Student: The target's only tryptophan sits on a strand at the binding site. What protein is this?

Tutor: The PPIase domain of mouse FKBP7, and the binder is a nanobody. All structures and changes in binding here are predictions rather than measurements.

Student: These are the sequences, each numbered straight through, without antibody numbering.

Target: GDLLNAHYDGYLAKDGSKFYCSRTQDEGHPKWFVLGVGHVIKGLDIAMMDMCPGEKRKVIIPPSFAYGKEGYAEGKIPPNATLMFEIELYAVT

Starting binder: QVQLQESGGGLVQAGGSLRLSCAASGSISSDYFRTWYRQAPGKQREWVATMFPEGRIKYASSVEGRFTLSRDNAKNTVYLQMNSLKPEDTAVYYCNLGNEFRQYWGQGTQVTVSS

The two are predicted to dock like this:
Amino acid sequence: GDLLNAHYDGYLAKDGSKFYCSRTQDEGHPKWFVLGVGHVIKGLDIAMMDMCPGEKRKVIIPPSFAYGKEGYAEGKIPPNATLMFEIELYAVT
Amino acid sequence: QVQLQESGGGLVQAGGSLRLSCAASGSISSDYFRTWYRQAPGKQREWVATMFPEGRIKYASSVEGRFTLSRDNAKNTVYLQMNSLKPEDTAVYYCNLGNEFRQYWGQGTQVTVSS
Repeated sequence: GDLLNAHYDGYLAKDGSKFYCSRTQDEGHPKWFVLGVGHVIKGLDIAMMDMCPGEKRKVIIPPSFAYGKEGYAEGKIPPNATLMFEIELYAVT
Repeated sequence: QVQLQESGGGLVQAGGSLRLSCAASGSISSDYFRTWYRQAPGKQREWVATMFPEGRIKYASSVEGRFTLSRDNAKNTVYLQMNSLKPEDTAVYYCNLGNEFRQYWGQGTQVTVSS
């Protein structure tokens, strides 16, 4: 499991509404997480596996690779939601 | 809001042991991960170990077999037992609690392993 440092923004693909911005968290510091171990939803894990430091990427994540039929109420994600993430990768260690 | 306080760091001779604690104040969501990172001077931050919300644990290869994560839910505390310490383990150790949407960090605790 590589250690990644990234910013990301999350949107509902249906209407483009933004449900998450990492830049407004933790004094604006990019988030740290371990790749491939389930720290994030499967769609983000897969998307970041082939990213390089400095890369920015938009990804569309179907619900089966996100929060599925249950959704995630605390994150304002309805059931069966397709998500779009904008990812900026800062480091891989 | 959650606040984290690490403790248990210090100076220890190579081969020795230390137990780090990370105490959380406030309400902990059931979907939070509990992760230790470390950072030595002049080096990049390094993942050490993670406890998943369901209790599964993973370790970095550099510490597997020597370090053990555990928790005490009644005290909202995570422990990192560090055995067979090496000078290479010298670092500030940081506790992290959260998920992909919210993360809390402690201030860090210094571990110094002398040869």

With aspartate in place of the binder's Glu100 and glycine in place of Phe101, does it bind more or less avidly?

Tutor: Less avidly, the prediction suggests, with no reliable pose. In CDR3, Glu100 hydrogen-bonds to target Tyr8, Tyr20 and Tyr67, while Phe101 rests among target Phe19, Tyr20, Tyr67 and Tyr72. Shortening one side chain and removing the other probably sacrifices packing.

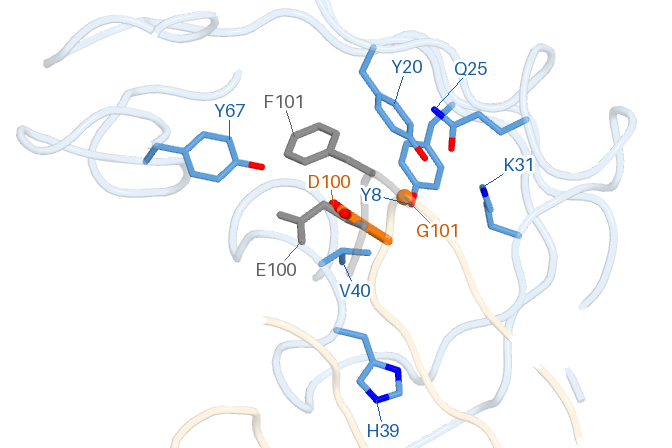
Aspartate 100 and glycine 101 near target Tyr8, Tyr20 and Tyr67, with old side chains gray, new ones orange and target residues blue. In every panel, a dashed line is a polar contact in that particular model; the discussion ignores those that don't recur across predictions.

Student: Does tyrosine in place of Phe52, with phenylalanine in place of Gln103, enhance binding?

Tutor: No, predicted binding falls, and the pose is uncertain. Originally, Phe52 in CDR2 touches target Val37, and Gln103 in CDR3 hydrogen-bonds to the backbone of that tryptophan, Trp32. Either change could be responsible.

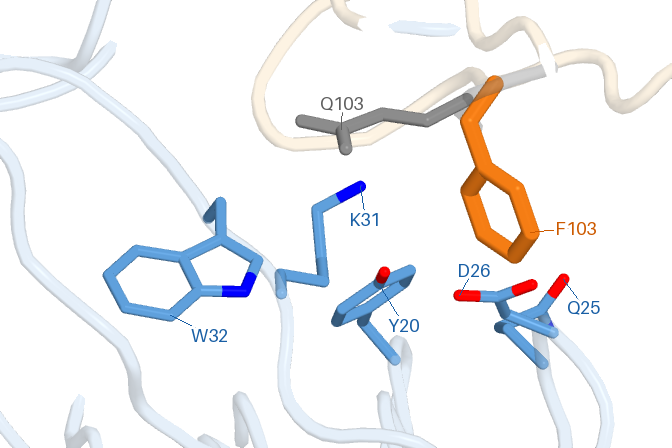
Phenylalanine 103 near target Lys31 and Trp32.

Student: What does phenylalanine in place of Lys58 do to affinity?

Tutor: It lowers predicted affinity and leaves no dependable pose. Lys58 in CDR2 lies against target Val37, where a rigid ring may fit less easily than a flexible chain.

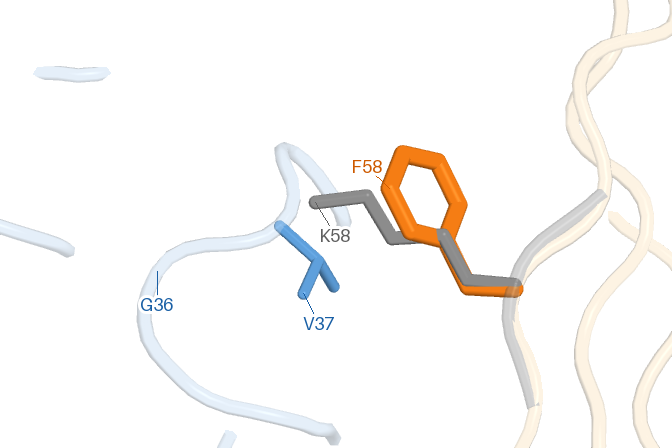
Phenylalanine 58, laid onto the earlier pose, near target Gly36 and Val37.

Student: Is proline in place of Asn99, with histidine in place of Phe101, an upgrade?

Tutor: A predicted downgrade, without a trustworthy pose. Proline cannot reproduce Asn99's hydrogen bond to target Tyr72, and histidine offers the aromatic cluster a smaller, more polar ring. Both may matter.

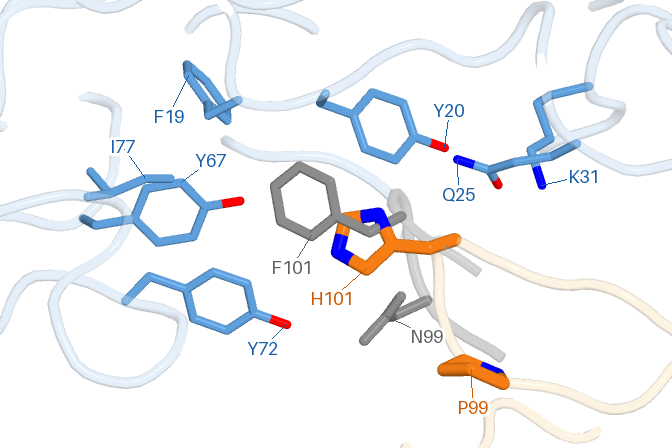
Proline 99 and histidine 101 near target Phe19, Tyr20, Tyr67 and Tyr72.

Student: With leucine in place of Phe52, does the binder become less sticky?

Tutor: No, it is modelled as stickier, and becomes the best design so far. The contact shifts from target Val37 to Gly38, and binder Thr35 gains a hydrogen bond to target His39, although some contacts elsewhere go. A smaller side chain may let this target loop settle closer.

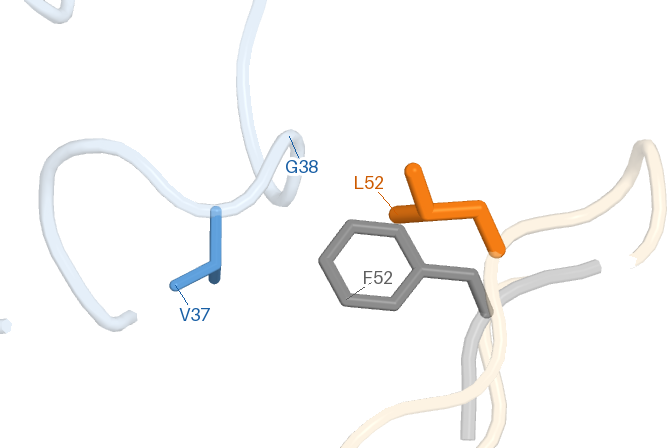
Leucine 52 beside target Val37 and Gly38.

Student: How is the bound state affected by tyrosine in place of both Ser29 and Leu52, plus arginine in place of Phe101?

Tutor: It is greatly destabilised in the prediction, with no credible pose. Ser29 in CDR1 only grazes target Glu74. Restoring a ring at 52 or putting charge among the target's aromatics might hurt, but these effects cannot be separated.

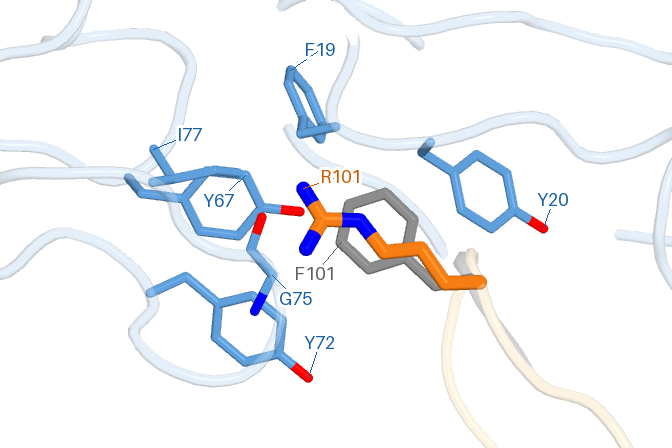
Arginine 101, laid onto the earlier pose, near target Phe19, Tyr20, Tyr67 and Tyr72.

Student: With threonine in place of Gln103, is binding more or less avid?

Tutor: Apparently neither; predicted binding holds, so we keep glutamine. Threonine loses the bond to target Trp32 and merely brushes target Lys31, while binder Lys58 gains a bond to target Gly36's backbone. The lost bond seems dispensable, or is compensated.

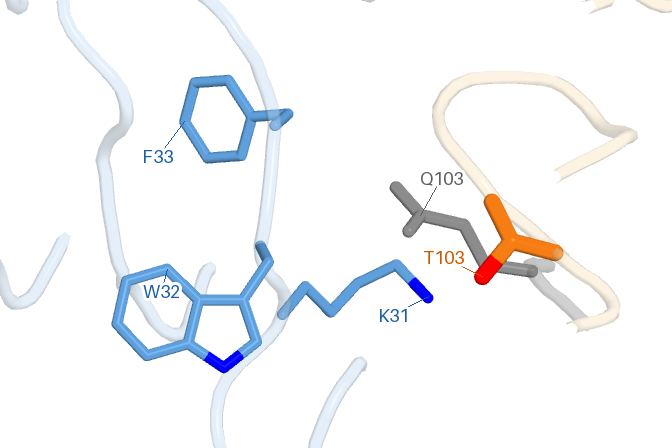
Threonine 103 near target Lys31, Trp32 and Phe33.

Student: Do valine in place of Ile28, tyrosine in place of Phe33 and methionine in place of Glu100 enhance binding?

Tutor: Yes, predicted binding improves greatly, and all three carry forward. In CDR1, position 28 still makes no lasting contact, and 33 still rests on target His39. Met100 gives up the bond to target Tyr67 but keeps its backbone bond to Tyr8, and packs against target Tyr8, Val40, Ile41, Leu44 and Phe85. Filling that greasy pocket with an uncharged chain is the likeliest explanation, though no variant isolates it.

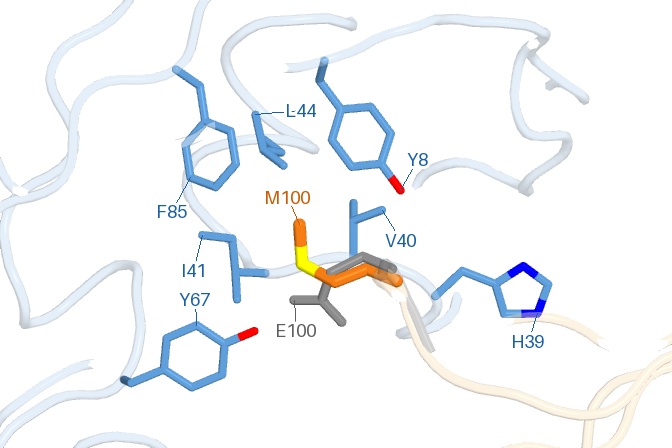
Methionine 100 among target Tyr8, Val40, Ile41, Leu44 and Phe85.

Student: What does glycine in place of Asp31 do to affinity?

Tutor: Nothing meaningful in the prediction, so aspartate stays. This CDR1 residue has been packing against and hydrogen-bonding to target Tyr72. Glycine does neither, suggesting that the contact contributes little overall.

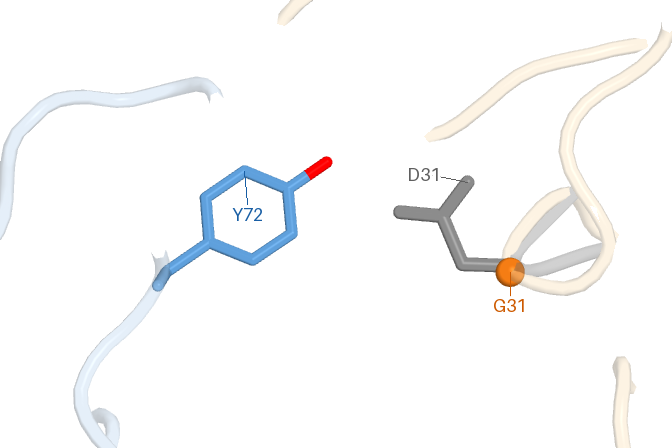
Glycine 31 near target Tyr72.

Student: Are tryptophan in place of Tyr33, isoleucine in place of Leu52 and leucine in place of Gln103 an upgrade?

Tutor: No, a computed downgrade. Positions 33 and 52 still touch target His39 and Gly38, while Leu103 loses the bond to target Trp32. Threonine lost that bond harmlessly, so these contacts do not identify the cause.

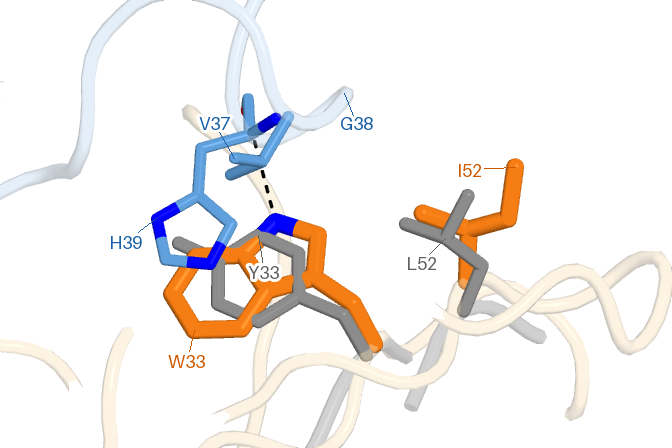
Tryptophan 33 and isoleucine 52 near target Val37, Gly38 and His39.

Student: With aspartate in place of Tyr33, asparagine in place of Leu52 and serine in place of Arg102, is the binder less sticky?

Tutor: Yes, far less sticky, as modelled. Asp33 still meets target His39, but Asn52 leaves Gly38 and only skims Val37, and binder Thr50 loses its bond to His39. Polar replacements may pack poorly against this loop. Position 102 makes no steady contact either way, but could also contribute.

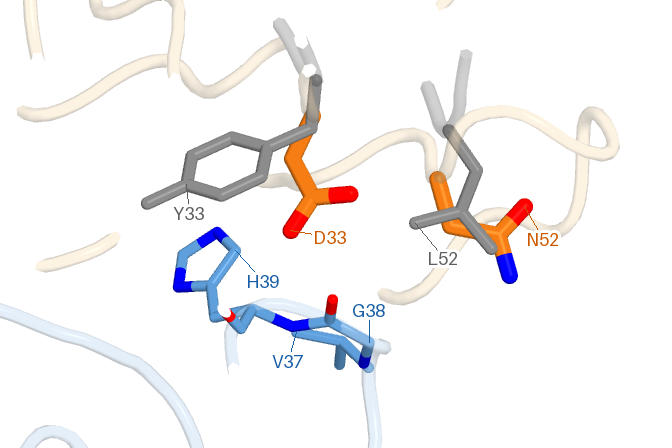
Aspartate 33 and asparagine 52 near target Val37, Gly38 and His39.

Student: How does glutamate in place of Arg102 affect the bound state?

Tutor: It is predicted to be strongly destabilised. Neither residue keeps contact with the target, so contacts do not explain this. Reversing the charge might alter CDR3's shape or longer-range electrostatics.

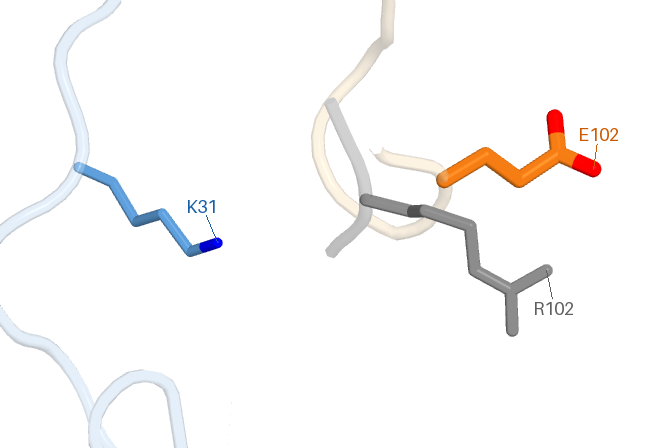
Glutamate 102 with target Lys31.

Student: With aspartate in place of Asn99 and tyrosine in place of Phe101, is binding more or less avid?

Tutor: More avid, by prediction, making this the best design so far. Asp99 keeps the bond to target Tyr72 and now packs against it, although binder Asp31 loses its own bond there. Tyr101 retains the aromatic contacts and adds hydrogen bonds to target Tyr67 and, through backbone, Lys31. The pair plausibly helps by adding interactions while preserving the ring.

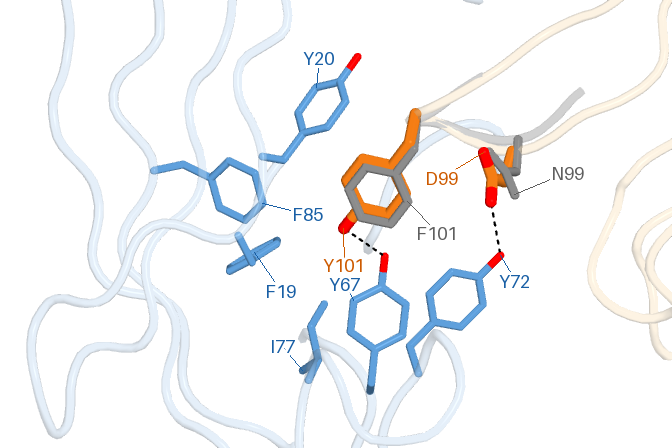
Aspartate 99 and tyrosine 101 near target Phe19, Tyr20, Tyr67 and Tyr72.

Student: Does tyrosine in place of Thr35 enhance binding?

Tutor: No, it sharply reduces predicted binding, and no convincing pose emerges. Thr35 in CDR1 both touches and hydrogen-bonds to target His39. There is probably too little room for a ring.

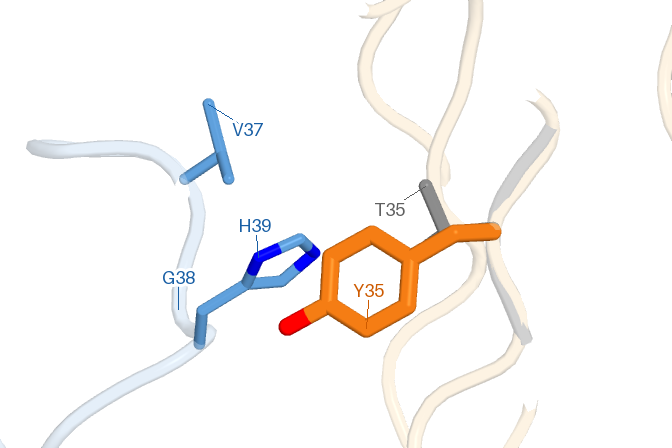
Tyrosine 35, laid onto the earlier pose, near target Val37, Gly38 and His39.

Student: What do phenylalanine in place of Tyr33 and glutamine in place of Thr35 do to affinity?

Tutor: They lower predicted affinity substantially. Phe33 still touches target His39, and Gln35 bonds to it but no longer packs there. Binder Tyr37 and Lys58 also lose contacts with target Val34 and Gly36. The longer glutamine may displace this face, though the missing hydroxyl at 33 could matter too.

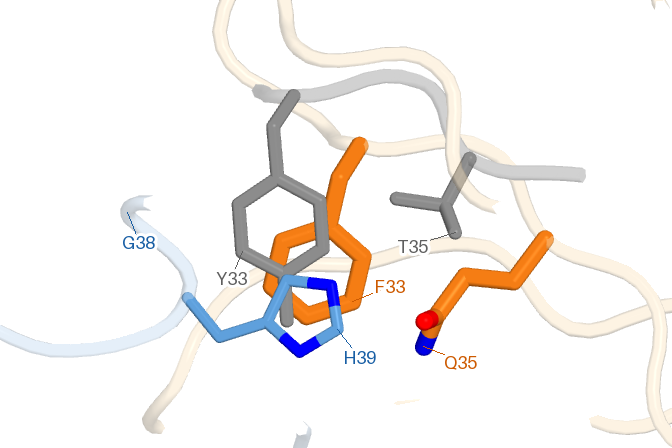
Phenylalanine 33 and glutamine 35 near target Gly38 and His39.

Student: Are histidine in place of Lys58, serine in place of Tyr101 and tryptophan in place of Gln103 an upgrade?

Tutor: A large predicted downgrade, with the pose unresolved. Serine cannot fill Tyr101's place among the target's aromatics, histidine may lose Lys58's bond to target Gly36, and tryptophan adds bulk where Gln103 only just reaches target Trp32. Their shares are unknown.

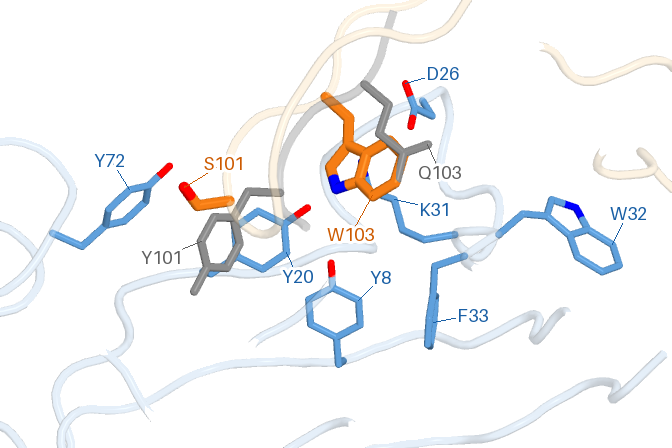
Serine 101 and tryptophan 103 near target Tyr20, Lys31, Trp32 and Tyr72.

Student: Which design is best overall?

Tutor: The one carrying Val28, Tyr33, Leu52, Asp99, Met100 and Tyr101. Its predicted binding far exceeds the starting design's, and its modelled interface is confident.

Final binder: QVQLQESGGGLVQAGGSLRLSCAASGSVSSDYYRTWYRQAPGKQREWVATMLPEGRIKYASSVEGRFTLSRDNAKNTVYLQMNSLKPEDTAVYYCNLGDMYRQYWGQGTQVTVSS

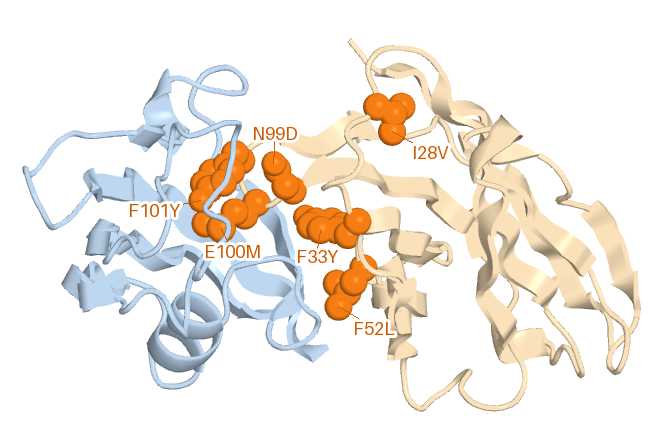
The final complex, target pale blue and binder pale orange, with changed side chains as orange spheres.

Student: So what does this target want from a binder?

Tutor: The predictions favor a hydrophobic methionine at 100 in the pocket lined by target Tyr8, Val40, Ile41, Leu44 and Phe85, a tyrosine at 101 in the aromatic cluster, and aspartate at 99 bonding to target Tyr72. Each arrives alongside other changes, so individual credit is uncertain.

Along the target loop from Gly36 to His39, they favor binder Tyr33, compact hydrogen-bonding threonines at 35 and 50, leucine at 52 and a flexible lysine at 58. Binder positions 31 and 103 tolerate glycine and threonine respectively.

They argue against rings at 35, 52 and 58, against changes that strip the six-membered ring from 101, and against glutamate in place of Arg102, even though that arginine has no steady contact with the target.